The target was PhnG, a phosphonate C-P lyase system protein from a Rhodocyclales bacterium: MTNIADRRTALGIMARSPAGLLAERFARMEESPAFTWLRKPETGTLMLRGRIGGEGELFNVGEATLTRCTLRIADGTVGVGTVLGRNAAKAQQVALCDALLQRPESAGRVLAEVVGPLAEAEHARHTQEAAEIAASRVDFFTVARGED

The starting design was a 93-residue minibinder: GTLRFFQDISALLEASKLPGSKISLEQNEDTGSIDINLGFYKDKKRAQQALKEVKANPNFRLPLSVKKDPDSDTYILKAKLEFDAVEVEERLQ

Here is the predicted structure of the unmutated complex.
Amino acid sequence: MTNIADRRTALGIMARSPAGLLAERFARMEESPAFTWLRKPETGTLMLRGRIGGEGELFNVGEATLTRCTLRIADGTVGVGTVLGRNAAKAQQVALCDALLQRPESAGRVLAEVVGPLAEAEHARHTQEAAEIAASRVDFFTVARGED
Amino acid sequence: GTLRFFQDISALLEASKLPGSKISLEQNEDTGSIDINLGFYKDKKRAQQALKEVKANPNFRLPLSVKKDPDSDTYILKAKLEFDAVEVEERLQ
């Protein structure tokens, strides 16, 4: 069972979520805390590196764009948002939710309104993708057996 | 001046030792998500067999799919990168 209250887990779920869905869930929370930037949203490069067989040298497989920010809400709690692509709004929303998750008085709301629904949506997407793969295999068998 | 981040995908590369394996990276412009093309196959059956072999690898946990290349008669085995924000932070340059 995935523990969505775990900070690493929650950050991952939000970062992988479609930006529109995250924005919708964030808006439903009806909370937009005042904050200051510790690090304004900045686009950076994610280098994907690896090696084959453990003996090869580490090499760059490719590069991608990400957006990162860091903010502090009124009580001093710090939130971090790091998301793929160029998306300052998404990074900000992730950072705000991250900060609120660390506060006992708001963590339950963020889990209920944002992270939980996003986790359910992610699970639904994975289930749909698996069903499409399975249906494709069934379609192949059906075509071959439907024969001419 | 640009911040640089790293993510280690060696476990995925290990899975790429299958026949027909070629590795390339694509980032979706609208969502930012990253697909990694693991291999190119001349028919769907071979691509799906490769998918089964990668899924059998105990060190591989990424979502997999098979997609037809619209511009050729090839099928592409794709893995969706699981973005790990904590790992990325730990590997800041």
């Amino acid at each position: 069972m995935t523990n969505i209250a775990d900070r690493r887990t929650a950050l991952g779920i939000m970062a992988r979520s479609p930006a529109g869905l995250l924005a919708e869930r964030f808006a439903r929370m009806e909370e937009s805390p005042a904050f200051t930037w510790l690090r304004k949203p900045e686009t950076g490069t994610l280098m994907l590196r690896g090696r084959i067989g453990g003996e090869g040298e580490l090499f760059n497989v490719g590069e991608a764009t990400l957006t990162r920010c860091t903010l502090r809400i009124a009580d001093g709690t710090v939130g971090v948002g790091t998301v793929l692509g160029r998306n300052a709004a998404k990074a900000q929303q992730v950072a705000l939710c991250d900060a609120l998750l660390q506060r006992p008085e708001s963590a339950g709301r963020v889990l209920a309104e944002v992270v939980g629904p996003l986790a359910e949506a992610e699970h639904a997407r994975h289930t749909q993708e698996a069903a499409e793969i399975a249906a494709s295999r069934v379609d192949f068998f059906t075509v071959a057996r439907g024969e001419d | 001046g640009t911040l640089r981040f790293f993510q280690d995908i060696s476990a995925l590369l290990e899975a790429s030792k299958l026949p027909g394996s070629k590795i390339s990276l694509e980032q979706n412009e609208d969502t930012g998500s990253i697909d990694i093309n693991l291999g190119f196959y001349k028919d769907k059956k071979r691509a799906q067999q490769a998918l089964k072999e990668v899924k059998a690898n105990p060190n591989f946990r990424l979502p997999l799919s098979v997609k037809k290349d619209p511009d050729s008669d090839t099928y592409i085995l794709k893995a969706k990168l699981e973005f790990d924000a904590v790992e990325v932070e730990e590997r800041l340059q």

The site comprised a target β-sheet and adjacent helices. The binder's first strand paired with the target backbone at Thr45, Met47 and Arg49. Its C-terminal loop crossed the sheet's hydrophobic face and formed salt bridges with target Arg8 and Arg68.

Every structure and binding effect described here was computed rather than measured. Each candidate was built from, and compared with, the best design so far, called the reference.

## Candidate 1: I9T + F83A

For the I9T + F83A variant, predicted affinity fell sharply. Binder Ile9 had rested on target Leu48 and Val61, and binder Phe83 on a patch including Ala15, Leu46, Leu66 and Leu84. No reliable pose emerged. Both swaps removed hydrophobic surface, so either could have been responsible.

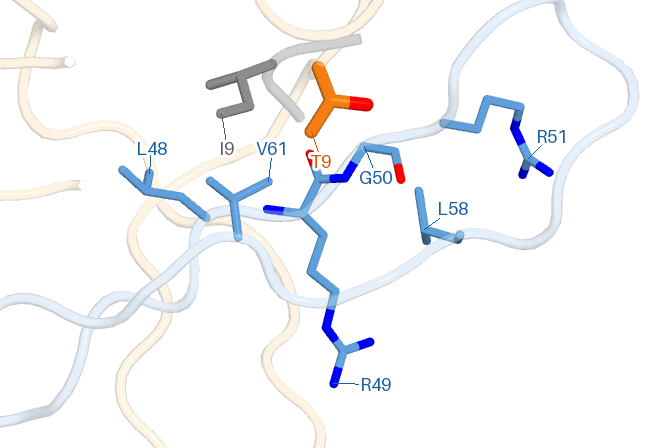
I9T on the earlier pose near Leu48, Arg49 and Val61, with the old side chain gray, the new orange and target residues blue. Throughout, dashed lines are the polar contacts of just the one model drawn; the discussion ignores those that don't recur across predictions.

## Candidate 2: K80E + E82D

K80E + E82D yielded a much looser binder in the prediction, with no dependable pose. Binder Lys80 had grazed target Glu129, and binder Glu82 had leaned on target Arg16. Charge repulsion at the first site and shortened reach at the second were plausible but untested causes.

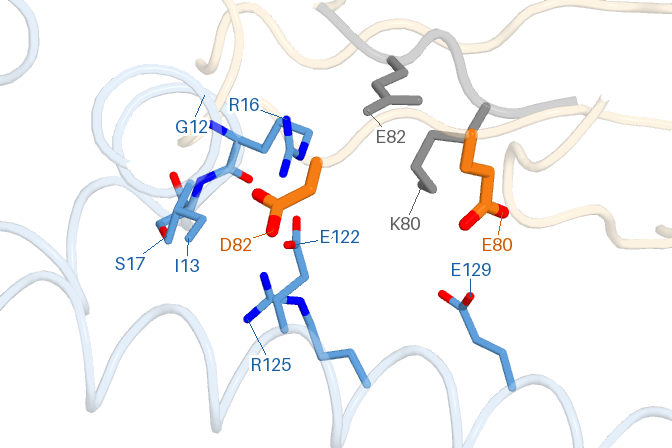
K80E + E82D on the earlier pose near target Arg16, Glu122 and Glu129.

## Candidate 3: F6W + L51I

F6W + L51I left predicted binding about equally good, and the reference stood. Binder Phe6 had covered target Met47 and Arg49, whereas tryptophan only brushed Arg49 and Arg51. The new Ile51 just reached target Phe140. The larger ring offered no evident advantage.

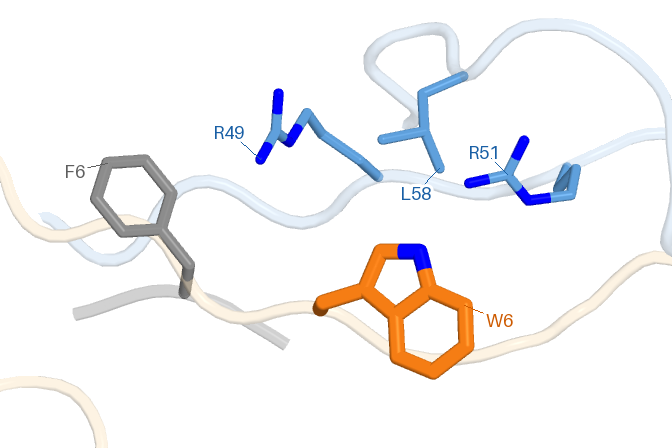
F6W near target Arg49 and Arg51, with the old binder on the new pose.

## Candidate 4: L64F + F83H

The predicted effect of L64F + F83H was much weaker binding. Binder Leu64 had scarcely met target Ile133, while Phe83 had been extensively packed. No credible pose was found. This second loss of Phe83 suggested that its patch needed a large nonpolar group, although neither replacement was tested alone.

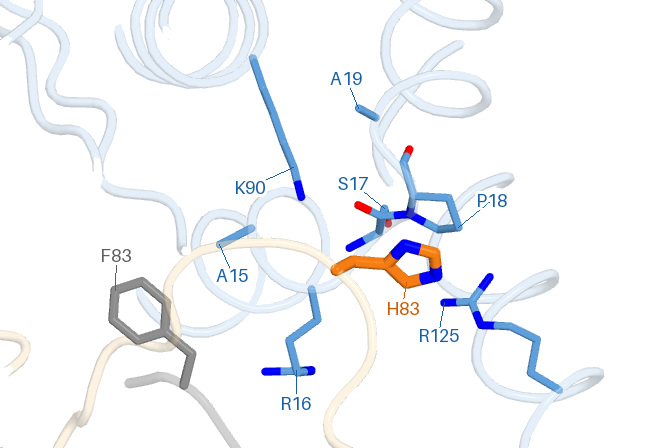
F83H on the earlier pose near target Ala15, Arg16 and Lys90.

## Candidate 5: L13S + L81Q

With L13S + L81Q, predicted affinity stayed roughly where it was, and neither swap was retained. Binder Leu13 had lain against target Gly50, Arg51, Ile52 and Phe59. Serine kept the Ile52 contact and hydrogen-bonded to the backbone of Arg51 and Gly53, perhaps compensating for lost packing. Binder Gln81 gave up leucine's contact with target Leu48.

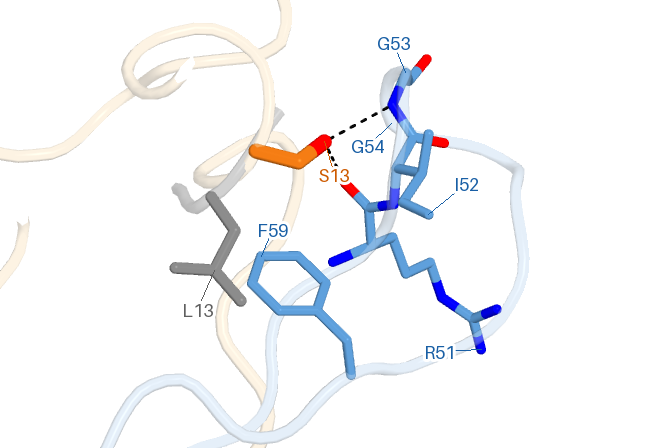
L13S near target Arg51, Ile52 and Gly53, with the old binder on the new pose.

## Candidate 6: L25M + V86W

Carrying L25M + V86W, the binder was predicted to bind more readily, and it became the reference. Binder Met25 kept leucine's contacts with target Leu48 and Gly62 and extended to Glu63 and Ala64. Binder Val86 had met only target Arg8, but tryptophan also covered Arg7 and Leu11. A broad ring can pack along arginine side chains, though either swap might have supplied the gain.

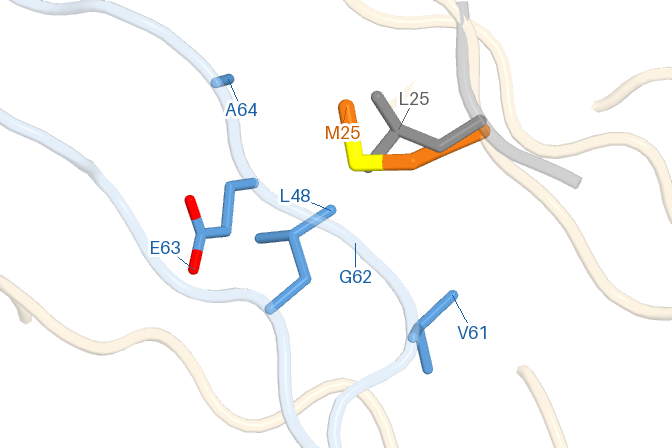
L25M beside target Leu48, Gly62, Glu63 and Ala64.

## Candidate 7: D43S + A85P

For the D43S + A85P variant, predicted affinity rose, and both swaps were carried forward. Binder position 43 made no lasting target contact with either residue. Binder Ala85 had skimmed target Thr82, whereas proline nestled against Leu11, Gly12 and Ala15. This packing, perhaps with loop stiffening, was the likelier explanation, but was not isolated.

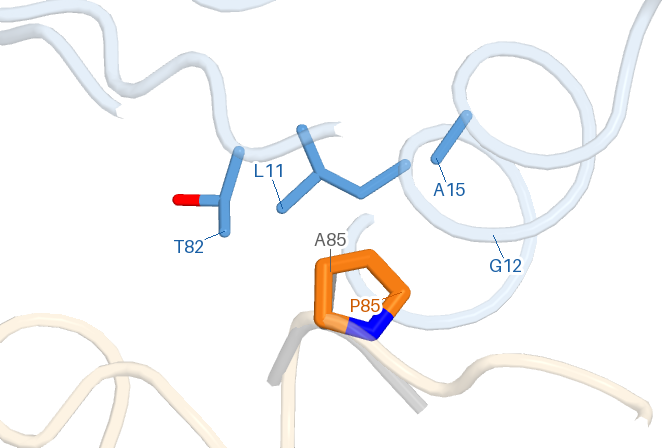
A85P beside target Leu11, Gly12, Ala15 and Thr82.

## Candidate 8: L81G + L92P

L81G + L92P produced a far looser modelled complex. The binder lost its leucine contacts with target Leu48 and Val80, the pose shifted, and strand pairing with target Thr45 and Met47 broke. Glutamine at 81 had been tolerated without the Leu48 contact, which pointed instead to altered backbone flexibility or the loss of Leu92.

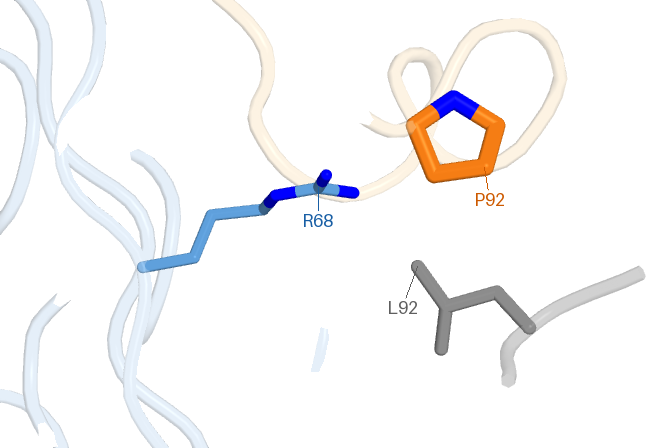
L92P near target Arg68, with the old binder on the new pose.

## Candidate 9: G32S + W86Y

G32S + W86Y left the design a weaker predicted binder. Binder Gly32 had hardly touched the target, while serine hydrogen-bonded to target Lys90 and the Ala15 backbone. Binder Tyr86, however, retained only target Arg8, losing Arg7 and Leu11. The pose moved and binder Phe5 lost several contacts, so the new bonds apparently did not compensate.

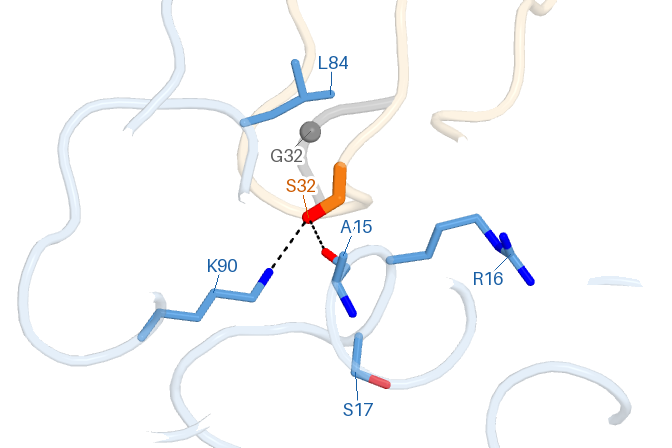
G32S near target Ala15, Arg16 and Lys90, with the old binder on the new pose.

## Candidate 10: F5Y + F6Y

The predicted effect of F5Y + F6Y was neither stronger nor weaker binding, so the reference was kept. Like the phenylalanines, binder Tyr5 packed against target Leu46, Leu66 and Arg68, and Tyr6 against Met47 and Arg49. The added hydroxyls found no partners on the target.

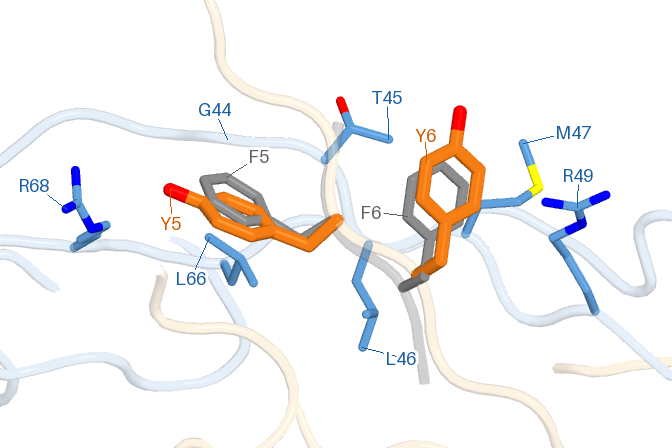
F5Y + F6Y beside target Leu46, Met47, Arg49, Leu66 and Arg68.

## Candidate 11: R91D

With R91D, predicted affinity rose, establishing a new reference. Binder Arg91 had made no persistent target contact. Aspartate formed salt bridges with target Arg39 and Arg68, hydrogen-bonded to Thr70 and packed against Val80. Nearby, binder Glu87 paired with target Arg8, and Val88 met Leu46. This lone swap earned the credit, probably by matching an acid to a basic patch.

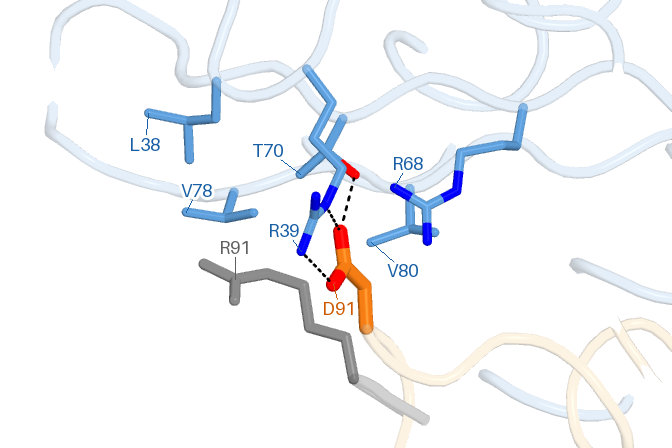
R91D beside target Arg39, Arg68, Thr70 and Val80.

## Candidate 12: L3P + K55D

Bearing L3P + K55D, the binder was expected to bind less readily. Binder Leu3 had packed against target Glu42, Gly44 and Arg68 and shared a backbone hydrogen bond with Thr45. Proline, which lacks an amide hydrogen, kept none of this. A new salt bridge from binder Asp55 to target Arg137 seemingly fell short of offsetting the loss.

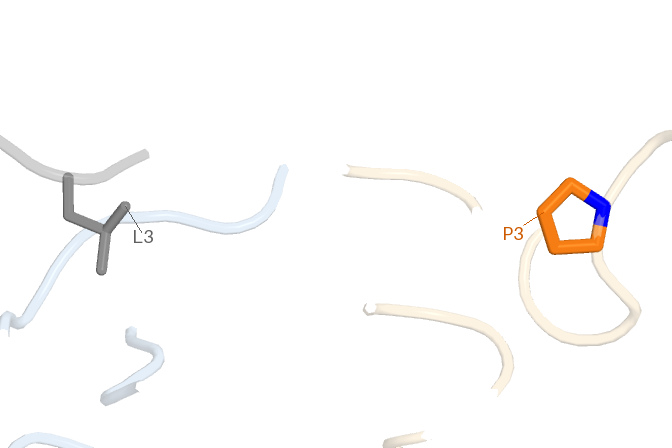
L3P with the old binder on the new pose and no target residue near enough to draw.

## Candidate 13: F5E

For the F5E variant, predicted affinity fell. Glutamate kept the backbone bond to target Met47 but lost the one to Thr45, along with the packing on Leu66 and Arg68. Binder Leu3 also lost its packing. Since tyrosine had been tolerated, the position appeared to need a ring more than a charge complementary to Arg68.

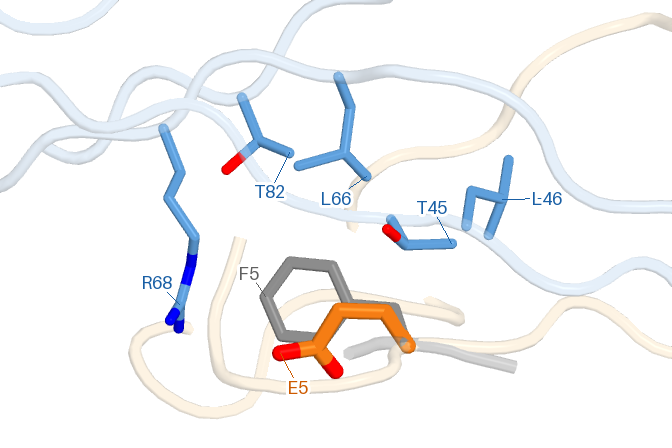
F5E beside target Thr45, Leu46, Leu66 and Arg68.

## Candidate 14: F6H + L64E

F6H + L64E gave a looser binder by prediction. Binder His6 still lay on target Met47 and Arg49, and Glu64 grazed Ile133 as leucine had. Elsewhere, binder Leu13 left target Ile52, while binder Arg4 gained a salt bridge to Glu63. These contacts did not clearly explain the decline.

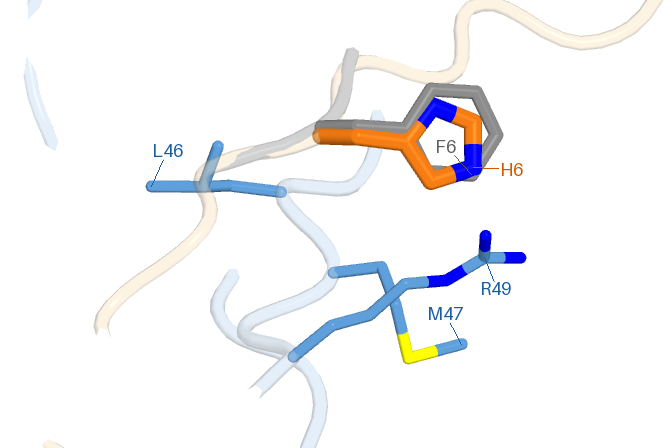
F6H beside target Leu46, Met47 and Arg49.

## Candidate 15: L3Y + G20P

L3Y + G20P left the modelled binding weaker. Binder Pro20 reached target Ile52 and Phe59, which glycine had not. Tyr3, however, lost all of leucine's contacts, and binder Phe5 came unpaired from target Thr45 and Met47. As with proline at position 3, the start of the strand seemed to have lost its anchor.

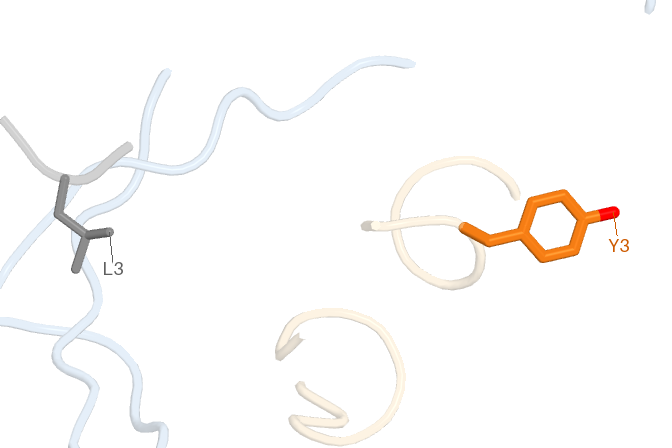
L3Y with the old binder on the new pose and no target residue near enough to draw.

## What the predictions favored

The best design was candidate 11, which accumulated L25M + D43S + A85P + V86W + R91D. It had a confidently modelled interface and far better predicted binding than the starting design.

Its sequence was: GTLRFFQDISALLEASKLPGSKISMEQNEDTGSIDINLGFYKSKKRAQQALKEVKANPNFRLPLSVKKDPDSDTYILKAKLEFDPWEVEEDLQ

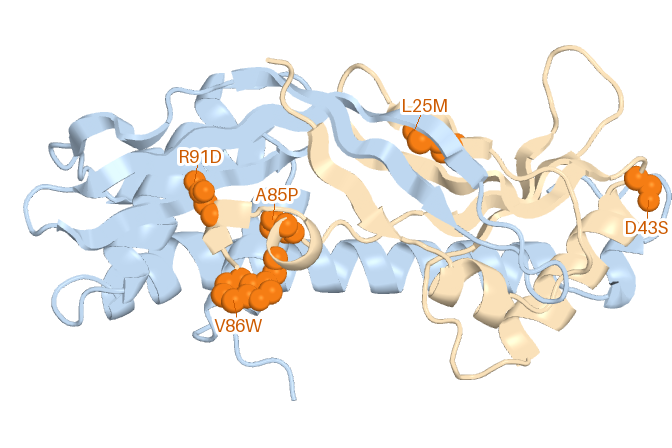
The final complex, with the target pale blue, the binder pale orange and the changed side chains as orange spheres.

The predictions favored a binder strand paired with target Thr45, Met47 and Arg49, carrying leucine at position 3 and phenylalanine or tyrosine at 5 and 6. Binder Ile9, Met25 and Phe83 supplied nonpolar cover for the target sheet, while Pro85 and Trp86 fitted the helix around target Leu11. Acidic binder residues at 84, 87, 89 and 91 matched target Arg8, Arg39 and Arg68. Among the gains, only Asp91 was demonstrated alone.

The predictions argued against an acid at binder position 5 and, on evidence from paired swaps, against replacing Leu3, making Phe83 small or polar, or shrinking Trp86. The combinations K80E + E82D and L81G + L92P were also strongly disfavored. New contacts at the periphery did not rescue candidates in which the strand pairing had been disturbed.